A binder for this site on a Toprim domain-containing protein from a Thermoproteota archaeon faces a mixed surface. Acidic and basic side chains crowd around a few exposed hydrophobic ones, so covering the nonpolar patches also means accommodating charges of both signs.

Target sequence: MTQIKDHPRHRNRISFLTKEKLEEIMDWAKALSELAAEESCTIIVEGQRDMSSLRSLGVKGNYEFVREIIQSLKEGLQDEFNGHTYVILTDFDREGKLLHLNLKTMLSSLGAKIIEWPRTRYLKLGLPPKIEEAYNFVSKRRNK

Starting nanobody sequence: EVQLVESGGGLVQAGGSLRLSCVASGITIGNYKMAWYRQPPGNERDWVATIRGSRTFYADSVKGRFTVSRDNAKNTLYLQMNSLEPEDTATYYCWDEDNEIWGQGTLVTVSS

Residues are numbered sequentially along each chain, not by an antibody scheme. All structures and binding effects here are computed estimates, untested by experiment. Each step is compared with the incumbent, the best design so far.

## Step 1: Glu100

The model says p.Glu100Gln greatly weakens the interface. In CDR3, Glu100 lies against target Met51, hydrogen-bonds to target Ser52 and forms a salt bridge with target Arg55. The variant has no reliable docking, perhaps because this arrangement depends on the charge that glutamine lacks.

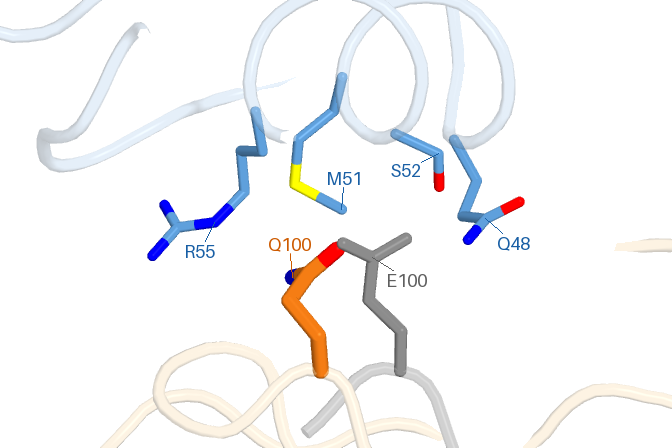
Close-up of p.Glu100Gln near target Met51, Ser52 and Arg55, with the old side chain gray, the new one orange and target residues blue. Dashes in these pictures mark polar contacts in a single prediction; some don't hold up in repeat predictions, and the text doesn't count them.

## Step 2: Glu97

The mutation p.Glu97Thr seems to hurt predicted binding. Glu97, also in CDR3, rests on target Met51 and makes a backbone hydrogen bond with target Arg55. Shorter, branched threonine may fit this arrangement poorly, though its placement is uncertain.

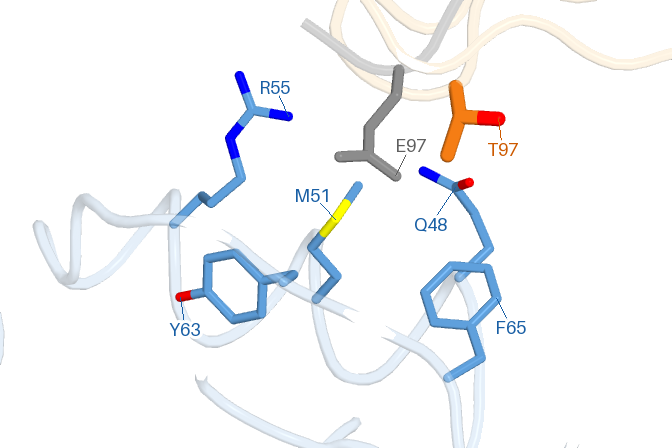
The p.Glu97Thr site with target Met51, Arg55 and Phe65.

## Step 3: Trp95

For p.Trp95Arg, we'd expect much weaker binding than the incumbent's. This CDR3 tryptophan covers target Gln48, Met51 and Phe65. Arginine brings a charge to a largely nonpolar patch, a plausible reason the model cannot settle on a complex.

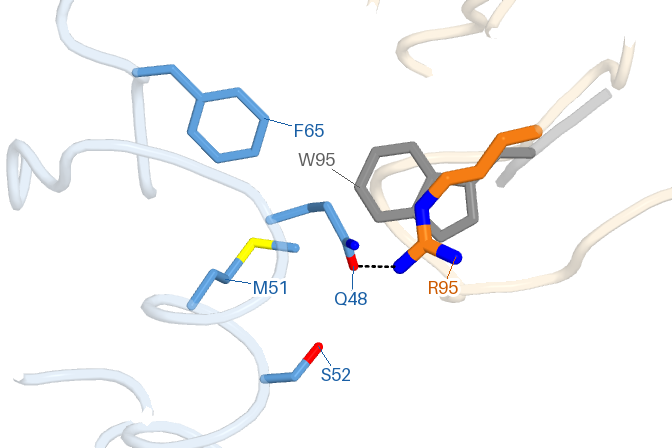
The p.Trp95Arg site with target Gln48, Met51 and Phe65.

## Step 4: Trp95

With p.Trp95Gln, the binder is predicted to grip more loosely. Neutral glutamine costs less than arginine, but its docking is also unresolved. Together, the two suggest that target Met51 and Phe65 want a broad hydrophobic partner.

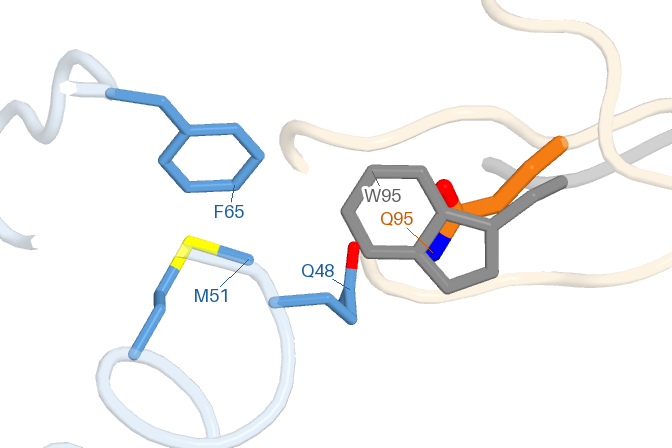
The p.Trp95Gln site beside target Gln48, Met51 and Phe65.

## Step 5: Phe57, Tyr58 and Asp98

The model says p.Phe57Gly/p.Tyr58Leu/p.Asp98Gly severely weakens the interface. In CDR2, Phe57 leans on target Glu68 and Gln71, and Tyr58 makes a backbone hydrogen bond with that glutamine. Asp98 in CDR3 only grazes target Arg55. No dependable pose emerges. Lost ring contacts and more flexible loops could both contribute, but the mutations cannot be judged separately.

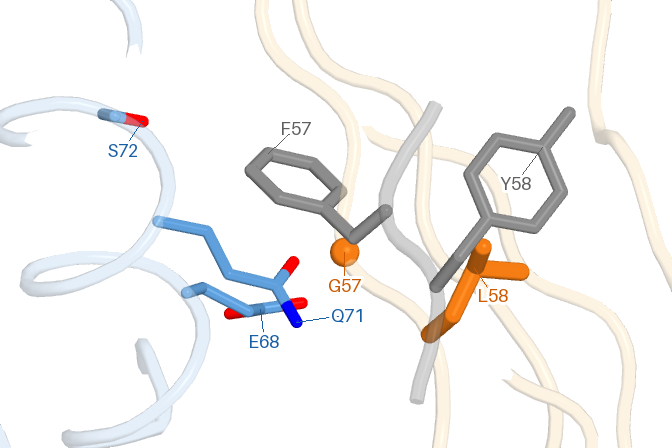
The p.Phe57Gly/p.Tyr58Leu sites with target Glu68, Gln71 and Ser72.

## Step 6: Arg55, Glu97 and Glu100

The combination p.Arg55Lys/p.Glu97Thr/p.Glu100Gln seems to help predicted binding, and it becomes the incumbent. The binder shifts on the target. In CDR2, Lys55 keeps the arginine's contact with target Leu77 but loses its hydrogen bond to Ser72 and salt bridge with Glu80. Thr97 now rests on target Glu64. Gln100 lies along target Asn62 and Tyr63, hydrogen-bonding to the Tyr63 backbone and to target Arg55.

Elsewhere, binder Lys33 gains a salt bridge with target Glu64. Binder Tyr37 trades its hydrogen bond to target Arg67 for one to Glu68 and meets Phe65, while binder Thr56 and Tyr58 lose their backbone bonds to target Gln71. Two of these mutations were unfavorable alone, so their value apparently depends on the combination and its new pose.

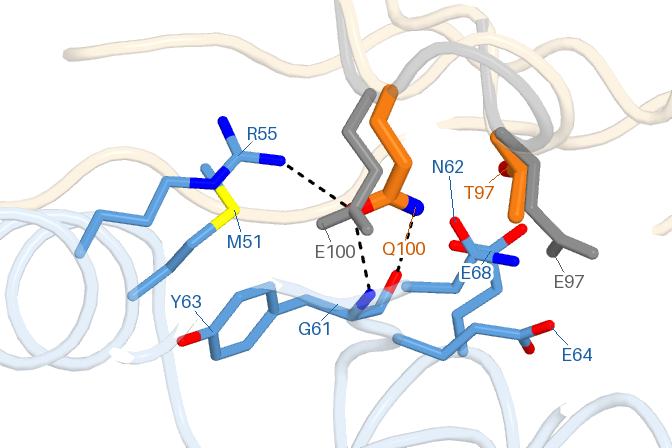
The p.Glu97Thr/p.Glu100Gln sites near target Arg55, Asn62, Tyr63 and Glu64, with the old binder laid onto the new pose.

## Step 7: Thr97

For p.Thr97Pro, we'd expect far weaker binding than the incumbent's. Threonine sits against target Glu64, which proline only brushes. Proline also removes a backbone NH and restricts the chain, possibly distorting CDR3.

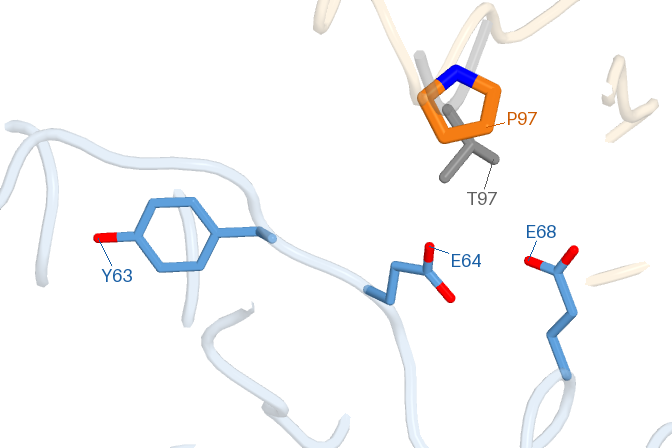
The p.Thr97Pro site with target Tyr63, Glu64 and Glu68.

## Step 8: Phe57

Once p.Phe57Tyr is made, the modeled grip loosens sharply. Phe57 now nestles among target Gln71, Ser72, Glu75 and Leu77. An added hydroxyl may find neither room nor a partner there, although the variant's docking is too uncertain to tell.

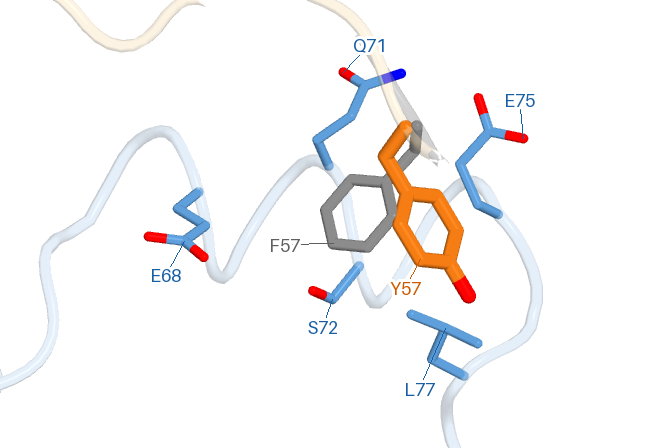
The p.Phe57Tyr variant laid onto the earlier pose, near target Gln71, Ser72, Glu75 and Leu77.

## Step 9: Lys55

The model says p.Lys55Arg greatly weakens the interface. Lysine contacts target Leu77, and restoring arginine leaves no convincing complex. Lys55 therefore appears necessary alongside Thr97 and Gln100. Both side chains are positive, so shape may matter, with the bulkier guanidinium perhaps suiting only the original pose.

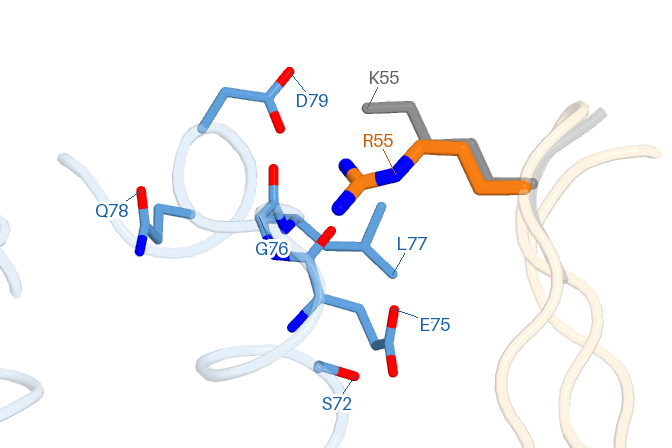
The p.Lys55Arg variant laid onto the earlier pose, near target Leu77 and Asp79.

## Step 10: Ser54

The mutation p.Ser54Asp seems to help predicted binding and is carried forward. Neither side chain at this CDR2 position makes lasting contact with the target, so contacts do not explain the gain.

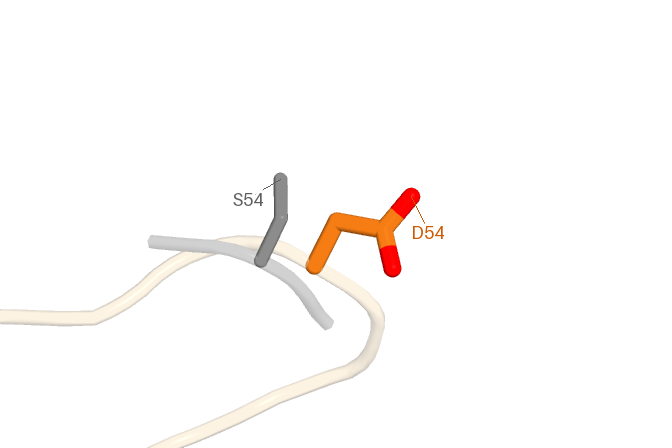
The p.Ser54Asp site, with no target residue close enough to draw.

## Step 11: Asp98

For p.Asp98Tyr, we'd expect much weaker binding than the incumbent's. Aspartate only skims target Asn62, whereas tyrosine lies against target Arg55 in a different pose. Aromatic rings often pair well with arginine, but this contact may come at the expense of the wider fit.

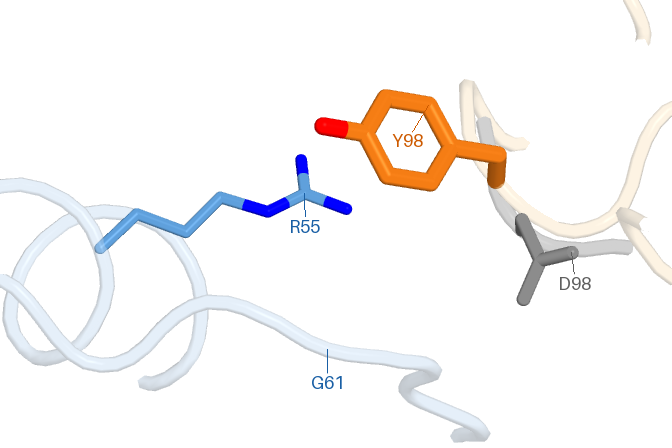
The p.Asp98Tyr site near target Arg55 and Gly61, with the old binder laid onto the new pose.

## Step 12: Thr50, Thr97 and Asp98

With p.Thr50Ser/p.Thr97Gly/p.Asp98Glu, the binder is predicted to grip far more loosely. Thr50 in CDR2 touches and hydrogen-bonds to target Glu68, Thr97 meets target Glu64, and Asp98 is peripheral. The variant finds no clear placement. Trimming both threonines may cost close packing, but no single mutation can be blamed.

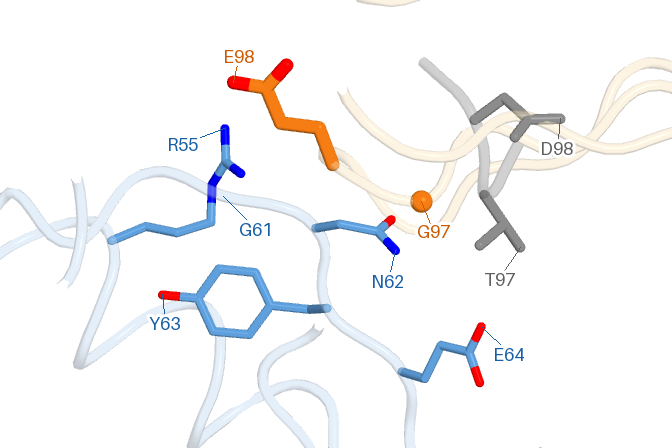
The p.Thr97Gly/p.Asp98Glu sites with target Arg55, Asn62 and Glu64.

## Step 13: Ala35

The model says p.Ala35Val badly weakens the interface. Ala35, in CDR1, makes glancing contact with target Glu68, and the valine variant cannot be placed reliably. Two extra methyl groups might crowd that glutamate or neighboring binder residues.

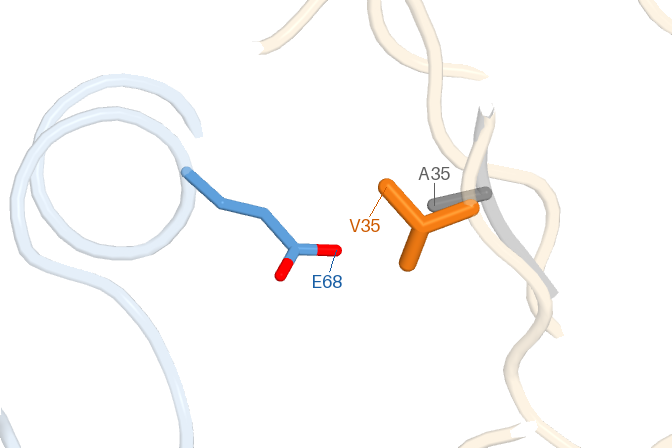
The p.Ala35Val variant laid onto the earlier pose, beside target Glu68.

## Step 14: Tyr58

The mutation p.Tyr58Ser seems to help predicted binding, giving a new incumbent. Tyrosine only grazes target Gln71, and serine lightly touches Gln71 and Glu75, while binder Phe57 loses contact with that glutamate. The ring appears dispensable in this pose, but these small changes do not explain the gain.

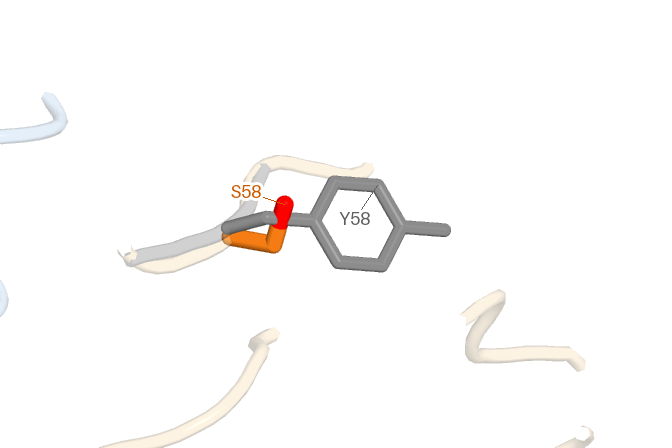
The p.Tyr58Ser site, with no target residue near enough to draw.

## Step 15: Lys33

For p.Lys33Tyr, we'd expect far weaker binding than the incumbent's. This CDR1 lysine forms salt bridges with target Glu64 and Glu80. Neutral tyrosine can replace neither, which probably explains why no trustworthy docking remains.

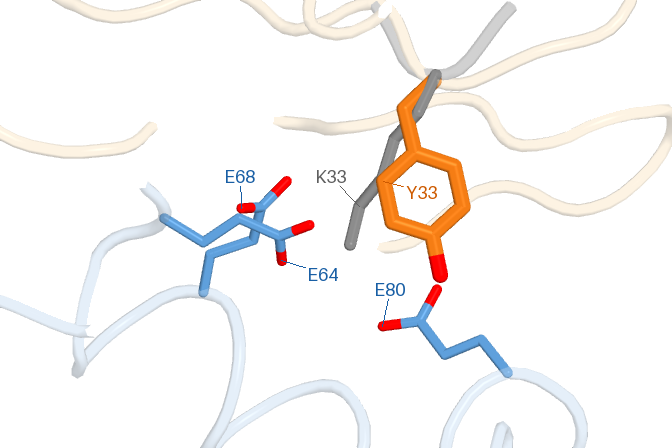
The p.Lys33Tyr variant laid onto the earlier pose, near target Glu64, Glu68 and Glu80.

## What the target wants

The best design is that of step 14, carrying p.Ser54Asp/p.Arg55Lys/p.Tyr58Ser/p.Glu97Thr/p.Glu100Gln. Its interface is confidently modeled, and its predicted binding is far better than the starting nanobody's.

Final sequence: EVQLVESGGGLVQAGGSLRLSCVASGITIGNYKMAWYRQPPGNERDWVATIRGDKTFSADSVKGRFTVSRDNAKNTLYLQMNSLEPEDTATYYCWDTDNQIWGQGTLVTVSS

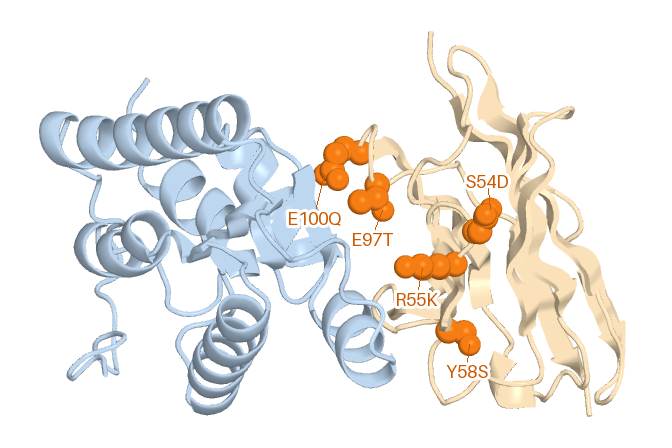
The final complex, with the target pale blue, the binder pale orange and side chains that differ from the start as orange spheres.

The predictions favor positive side chains facing the target's acidic patch: binder Lys33 pairs with Glu64 and Glu80, Arg52 with Asp79 and Glu80, and Lys55 with Asp79. They also favor aromatic cover, with binder Trp95 and Trp102 over target Met51 and Phe65, and binder Phe57 against target Glu68, Gln71, Ser72 and Leu77.

Neutral polar residues complete the fit: binder Thr50 at target Glu68, Thr97 at Glu64, and Gln100 at Arg55 and Tyr63, the last two favored only in company with binder Lys55. Framework salt bridges, never probed by mutation, join binder Glu44, Asp46 and Lys63 to target Arg49, Arg67 and Glu75, respectively, though Glu44 also sits near the like-charged target Glu132.

On the binder, the predictions prefer aspartate at 54 and serine at 58, for unclear reasons. In this pose they argue against losing the charge at 33, adding bulk at 35 or 98, or placing arginine at 55, tyrosine at 57 or proline at 97. Polar replacements for Trp95, tried only in the starting design, are also disfavored.